# Nanobody design against a bacterial DUF4143 domain-containing protein

Target sequence: MSYYRTPAGVEIDFIIETAKRRPGSDPRVVAVEVKRAERWDRAWEKALLSLSASAGVKVERMIGVYCGTRAYRFGDVQVWPVADFVKALYGGDVF

Starting nanobody, numbered sequentially along the chain: QVQLVESGGGLVQAGGSLKVSCAASGRTVFNLNMAWFRQAPGKEREFVSGISFVGSTDYADSVKGRFTISRDNTKNTVSLQMDSLKPEDTAVYYCAADVKNDYAGYDPSDYDYWGQGTQVTVSS

Modelled complex:
């Protein structure tokens, strides 16, 4: 896992490379933005969307994690309750 | 774009157990809301159990405590373990998938992808 700052200065909490990079190809990643709030704010998706639009990386999944109870889908961004996200990590279902 | 294939149906005595499985291709099952529906002859297709894309599960009242839905991403399968089976559980069981809702819905119209069904028969 690594911390990443986009060319526009937008920060993403976690970027996880999901497969070994082939020479000459872009890395494939899952990008995760984590918030301590109990209510999701759509503005927090900007960092994920900015990374997904960037050259030099292929973003397979964009995941927002928060302290609420409901899951949402906003286009290609999946929003997960932290409890569900931790269970999925434990089971190997995220990466 | 998503294909679903059920298996594991069969004949079982009342009180017995059976596991039906649904193999998904074209997408991984962890990105799908998935559900089991069932239909007895002359009856409407009814919700049995669902599992959301984040792993949240739900059950029809008639099967709560007897049926367990689970997902295995390594096999791209969703399974329904059916225990304490009753003759009224006899039906064709259908696997269904949805890529657009936030939860595993209860209505057949919530699902765009369907399997062919697998027959479960519970003898008394």
């Amino acid at each position: 896992m690594s911390y990443y700052r986009t060319p526009a200065g937008v920060e993403i909490d976690f970027i996880i490379e999901t497969a070994k990079r082939r020479p000459g190809s872009d890395p494939r990643v899952v990008a995760v933005e984590v918030k301590r709030a109990e209510r999701w704010d759509r503005a927090w998706e900007k960092a994920l969307l900015s990374l997904s639009a960037s050259a030099g990386v292929k973003v397979e999944r964009m995941i927002g994690v928060y302290c609420g109870t409901r899951a949402y889908r906003f286009g290609d961004v999946q929003v997960w309750p932290v409890a569900d996200f931790v269970k999925a990590l434990y089971g190997g279902d995220v990466f | 774009q998503v294909q679903l294939v059920e298996s594991g149906g069969g004949l079982v005595q009342a009180g017995g157990s059976l596991k039906v499985s649904c193999a998904a291709s074209g997408r991984t099952v962890f990105n799908l809301n998935m559900a089991w529906f069932r239909q007895a002859p002359g009856k409407e297709r009814e919700f049995v159990s669902g599992i959301s894309f984040v792993g949240s599960t739900d059950y029809a009242d008639s099967v709560k405590g007897r049926f367990t839905i689970s997902r295995d991403n390594t096999k791209n399968t969703v399974s329904l373990q059916m225990d304490s089976l009753k003759p009224e559980d006899t039906a064709v069981y259908y696997c269904a998938a949805d890529v657009k809702n936030d939860y595993a819905g209860y209505d057949p119209s919530d699902y765009d992808y369907w399997g062919q069904g697998t027959q479960v028969t519970v003898s008394s």

All structures and binding outcomes here are computed predictions, with no measurements behind them.

## CDR1 and CDR3 along the target's strands

The first candidate, F30H/N31S/L32Y/D102K, ranks worse than the starting design and has no reliable bound pose. Originally, the binder's Phe30 rests on target Arg61, Asn31 hydrogen-bonds to target Arg73 and Gln78, and Asp102 forms a salt bridge with target Arg70. Lysine at 102 may be repelled there, though any of the edits could contribute.

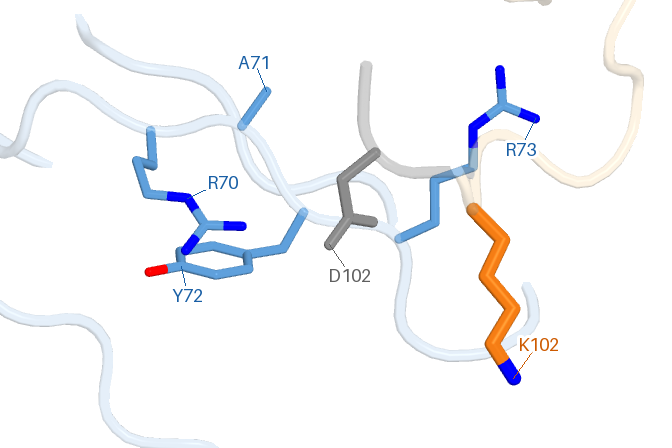
D102K laid onto the starting pose near target Arg70 and Arg73, with the old side chain gray, the new one orange and target residues blue. The close-ups each come from a single predicted structure, whose polar contacts are dashed; only those that persist from model to model count as bonds in the text.

F30R/D98F/N101H also reduces predicted binding, leaving the placement uncertain. The binder's Asp98 only grazes target Arg73, while Asn101 makes a backbone hydrogen bond to it. Replacing Phe30 with arginine could set like charges together at target Arg61.

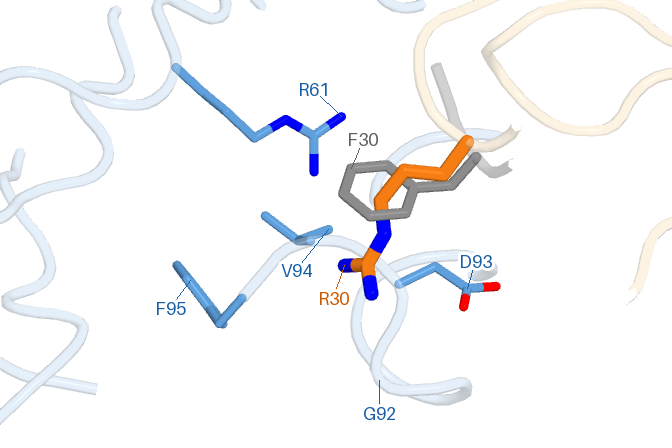
F30R with target Arg61 and Asp93.

D98E alone ranks worse, again without a dependable pose. It keeps the charge and lengthens a CDR3 side chain that hardly reaches the target, so the contacts do not explain the loss. The starting design remains the working design.

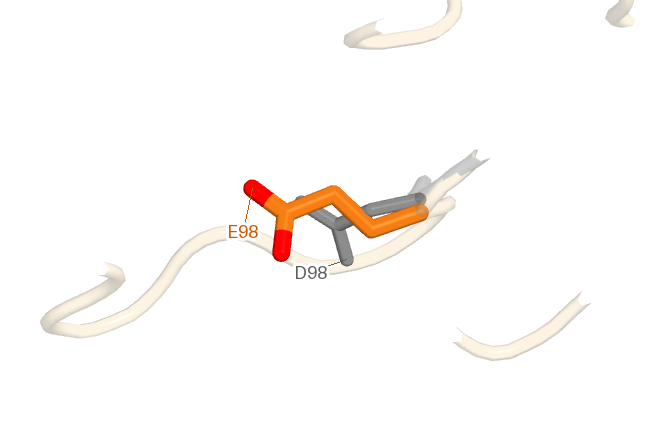
D98E laid onto the starting pose, with no target residue near enough to draw.

## CDR2 near Asp84

With S56R, predicted binding is greatly improved. The binder's Ser56 only brushes target Asp84, whereas Arg56 lies against it, forms a salt bridge with it and hydrogen-bonds to the backbone of target Thr69. Binder Asp102 also gains contact with target Ala71. Arginine's reach and positive, hydrogen-donating tip probably let it link these two target sites. This becomes the working design.

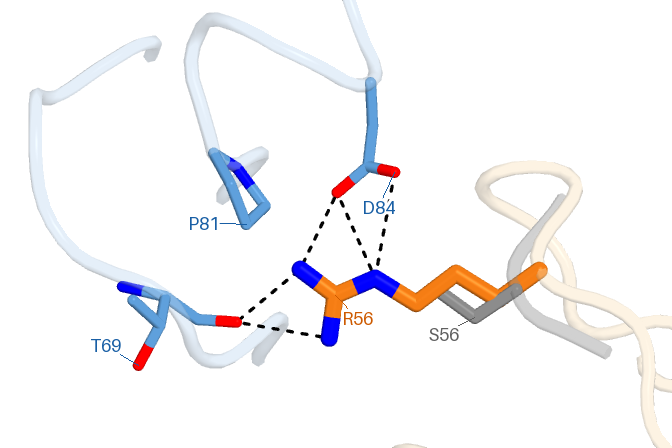
S56R with target Thr69, Pro81 and Asp84.

## The loops around Arg73

F30Y/V99D/K100E/D102N ranks better and is carried forward. Tyr30 keeps the contact with target Arg61, gives up one that Phe30 has with Asp93 in the S56R design, and adds a backbone hydrogen bond to Gln78. Asp99 retains the backbone bond to target Arg73, and Glu100, like the lysine, scarcely meets that residue. Asn102 still packs against target Ala71 and Tyr72 and bonds to the Arg73 backbone.

Elsewhere, binder Phe53 gains contact with target Tyr72, and binder Arg27 comes near the like-charged Arg73. A more negative CDR3 may suit this basic patch, but no edit can be credited individually.

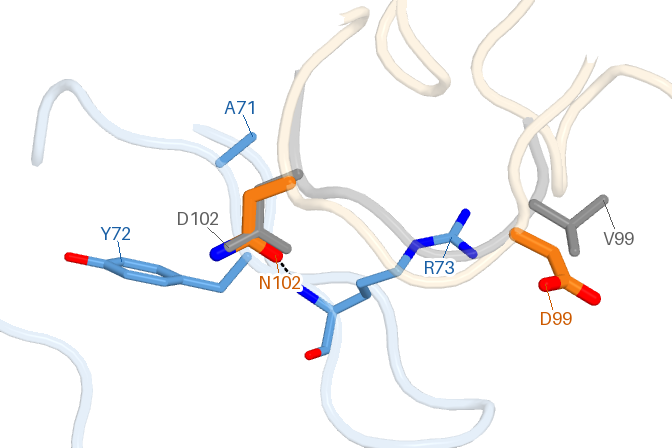
D102N and V99D with target Ala71, Tyr72 and Arg73.

E100M/N101Y/N102M sharply reduces predicted binding, and no convincing complex emerges. In the working design, Glu100 and Asn101 only skim target Arg73, while Asn102 bonds to its backbone. Methionine lacks asparagine's amide, and the added bulk may crowd the strand.

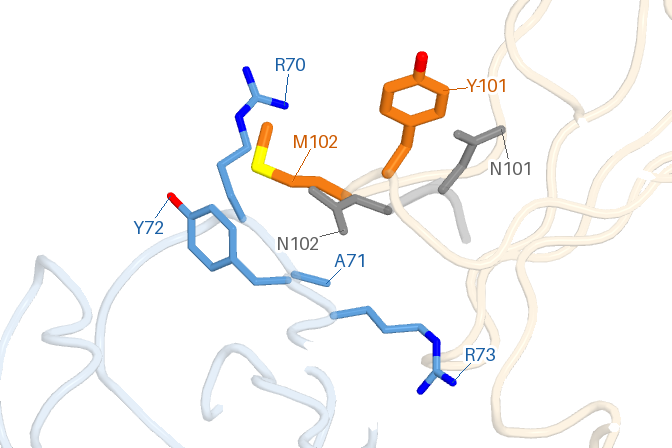
N102M and N101Y with target Arg70, Ala71, Tyr72 and Arg73.

## CDR2 and CDR3 around Ala71 and Trp80

L32Q/V54L/N102F ranks far worse, with no trustworthy pose. The binder's Leu32 is peripheral, but Val54 nestles against target Ala71, Trp80 and Asp84, where leucine may fit poorly. Phe102 also puts a nonpolar ring in place of a hydrogen-bonding side chain.

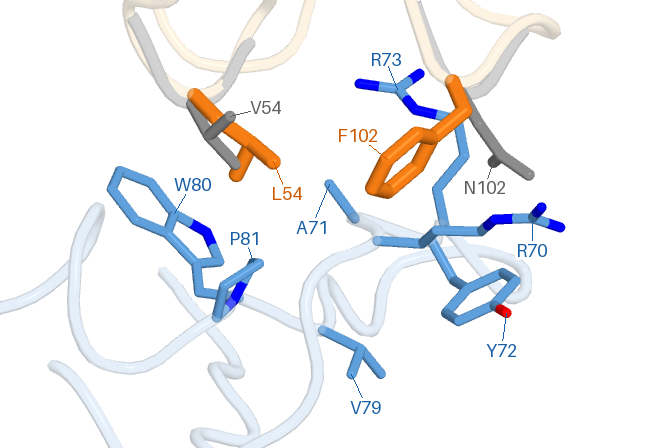
N102F and V54L laid onto the working design's pose near target Ala71, Arg73 and Trp80.

For F53W/R56A/E100Y, predicted binding is much reduced and the pose is unresolved. The binder's Phe53 lies across target Ala71, Tyr72, Arg73 and Gln78, possibly leaving little room for tryptophan. Alanine cannot replace Arg56's salt bridge or its bond to target Thr69.

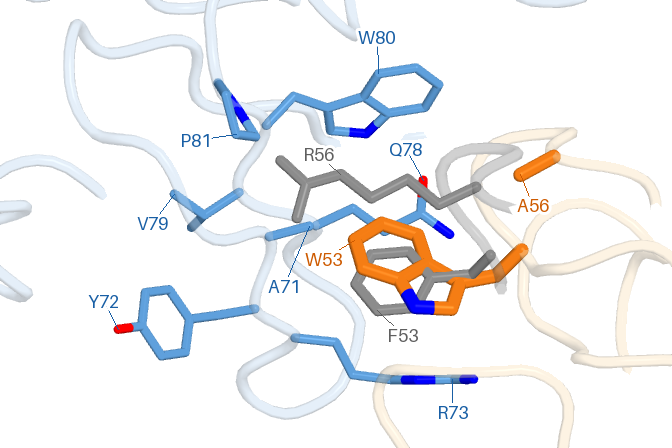
F53W and R56A with target Ala71, Arg73, Gln78 and Trp80.

V54G/R56F/N101M/N102L likewise ranks far worse and cannot be placed reliably. Glycine removes the side chain resting on target Trp80. The other edits swap polar groups for hydrophobic ones, including those that bond to target Asp84 and the Arg73 backbone.

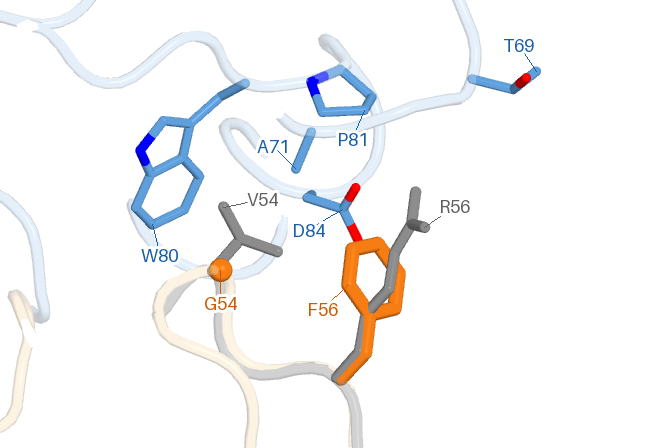
R56F and V54G laid onto the working design's pose near target Thr69, Trp80 and Asp84.

Predicted binding falls steeply with Y30F/V54T/R56P/N102P, which yields no credible pose. Phe30 restores the starting residue, and Thr54 is about valine's size but more polar. The prolines seem likelier causes, since they remove the bonding side chains of Arg56 and Asn102 and constrain both loops.

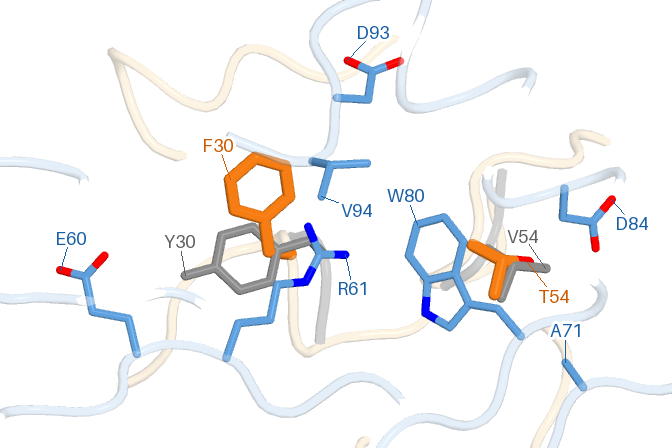
Y30F and V54T with target Arg61, Ala71, Trp80 and Asp84.

N31W/L32K/F53I/N102I ranks far below the working design, its position on the target unclear. It replaces the asparagines that bond to target Gln78 and Arg73, along with Phe53's flat ring. Lys32 also adds positive charge near target Arg73, so several causes are plausible.

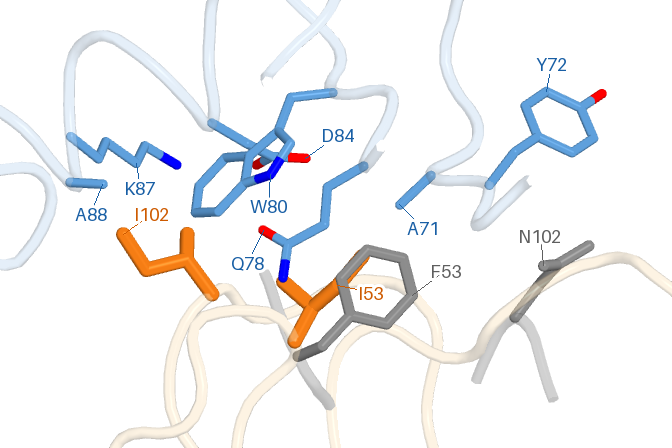
F53I and N102I with target Ala71, Tyr72, Gln78 and Trp80.

F53M/D99N/N101D strongly reduces predicted binding and gives no settled pose, although Arg56 and Asn102 remain. The CDR3 edits move a negative charge from 99 to 101, near target Arg73. Flexible methionine may cover the strands less well than Phe53, but its effect is not isolated. The working design still dates from F30Y/V99D/K100E/D102N.

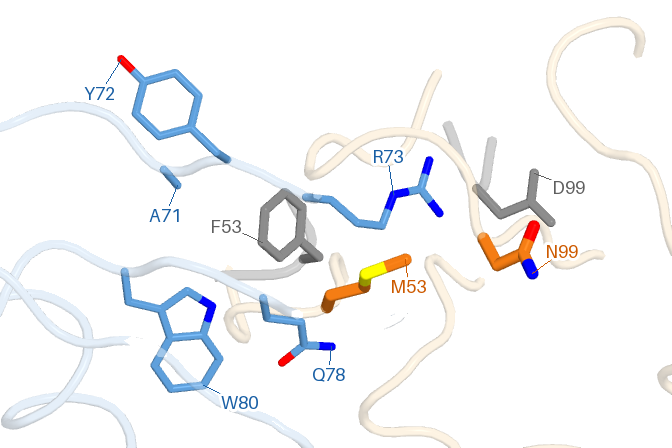
F53M and D99N with target Ala71, Tyr72, Arg73 and Gln78.

## CDR1 and CDR3 outside the contact area

T28P/Y106T/D107E improves predicted binding and becomes the working design. None of these binder positions touches the target consistently, before or after, so their contacts do not account for the gain. An indirect effect on loop shape is possible, for instance proline stiffening CDR1.

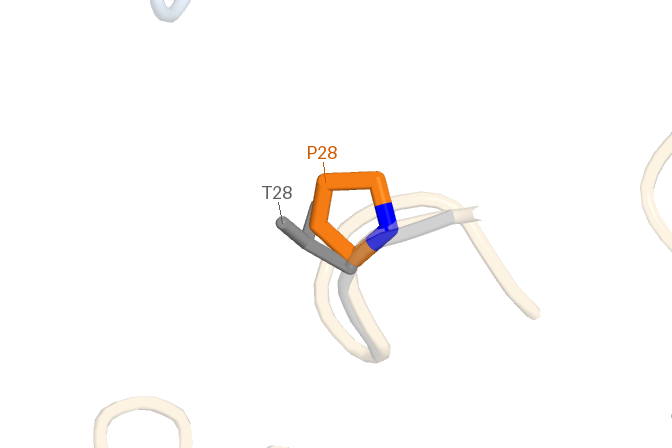
T28P, with no target residue near enough to draw.

## The contacts with Arg61 and Asp84

Y30R/L32W/R56Y/N101A ranks far worse, with no well-defined complex. Arginine replaces the ring resting on target Arg61, and Tyr56 has no positive charge for target Asp84. Trp32 adds bulk near target Arg73, to which Asn101 makes a backbone hydrogen bond in the working design.

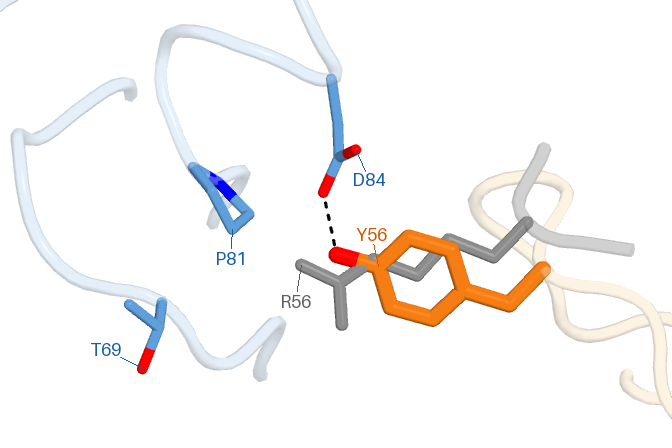
R56Y with target Thr69, Pro81 and Asp84.

R56F on its own greatly reduces predicted binding, and the pose becomes unreliable. Phenylalanine is large but offers neither a salt bridge to target Asp84 nor a side-chain hydrogen bond to Thr69. Together with S56R, this suggests that arginine's polar tip matters more than bulk alone.

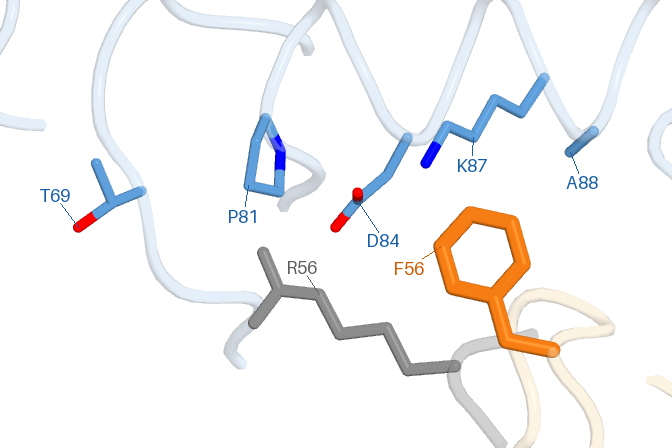
R56F with target Thr69, Pro81 and Asp84.

Y30L/F53I/R56Q/D99W ranks much worse and also lacks a dependable placement. It removes the rings lying on target Arg61 and Tyr72, and puts a large one at 99, beside target Arg73. Gln56 can donate hydrogen bonds, but it is shorter than arginine and uncharged. The working design stays unchanged.

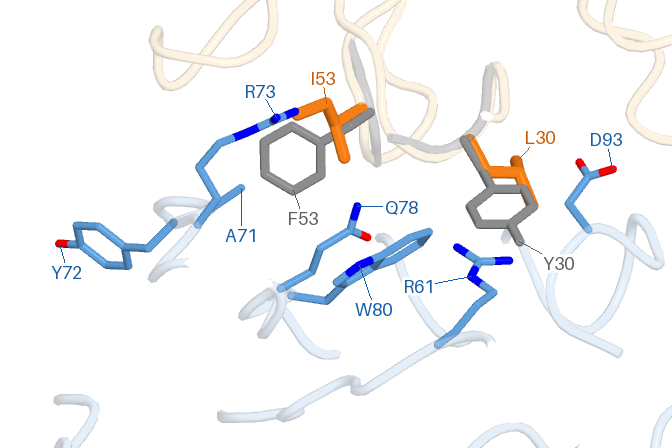
F53I and Y30L laid onto the working design's pose near target Arg61, Tyr72 and Gln78.

## The whole interface

The best design carries T28P/F30Y/S56R/V99D/K100E/D102N/Y106T/D107E. It ranks far better than the start, and its interface is predicted with confidence.

Final sequence: QVQLVESGGGLVQAGGSLKVSCAASGRPVYNLNMAWFRQAPGKEREFVSGISFVGRTDYADSVKGRFTISRDNTKNTVSLQMDSLKPEDTAVYYCAADDENNYAGTEPSDYDYWGQGTQVTVSS

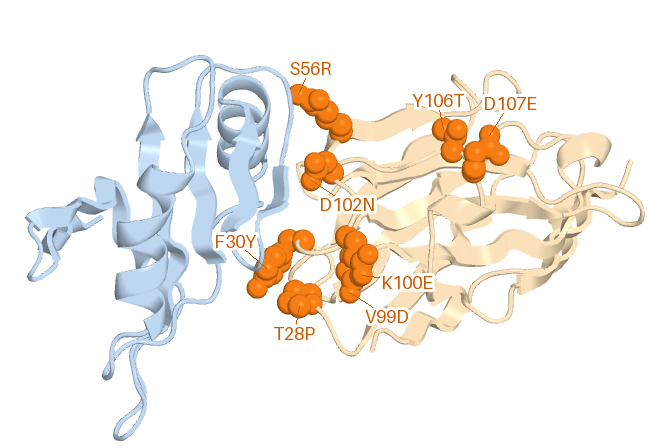
The final complex, with the target pale blue, the binder pale orange and side chains that differ from the start as orange spheres.

The predictions most clearly favor arginine at binder position 56, linking target Asp84 and the Thr69 backbone. They also favor aromatic rings at 30 and 53, lying on target Arg61 and the Ala71 to Gln78 surface, with compact Val54 against Trp80.

Along target Arg73, the favored binder residues are small and polar: Asn31, Asp99, Asn101 and Asn102, all in hydrogen bonds involving backbone atoms. Asn31 also bonds to target Gln78, and the binder's framework Asn73 bonds to the backbone of target Asp93. Apart from position 56, these preferences rest on contacts and combined edits, so they are less certain.

The predictions argue against replacing Arg56 and, more tentatively, against hydrophobic residues at 102, nonaromatic ones at 53, and positive charges facing target Arg61 or Arg70. They also favor keeping Asp98, where even a conservative edit ranks worse in the starting design.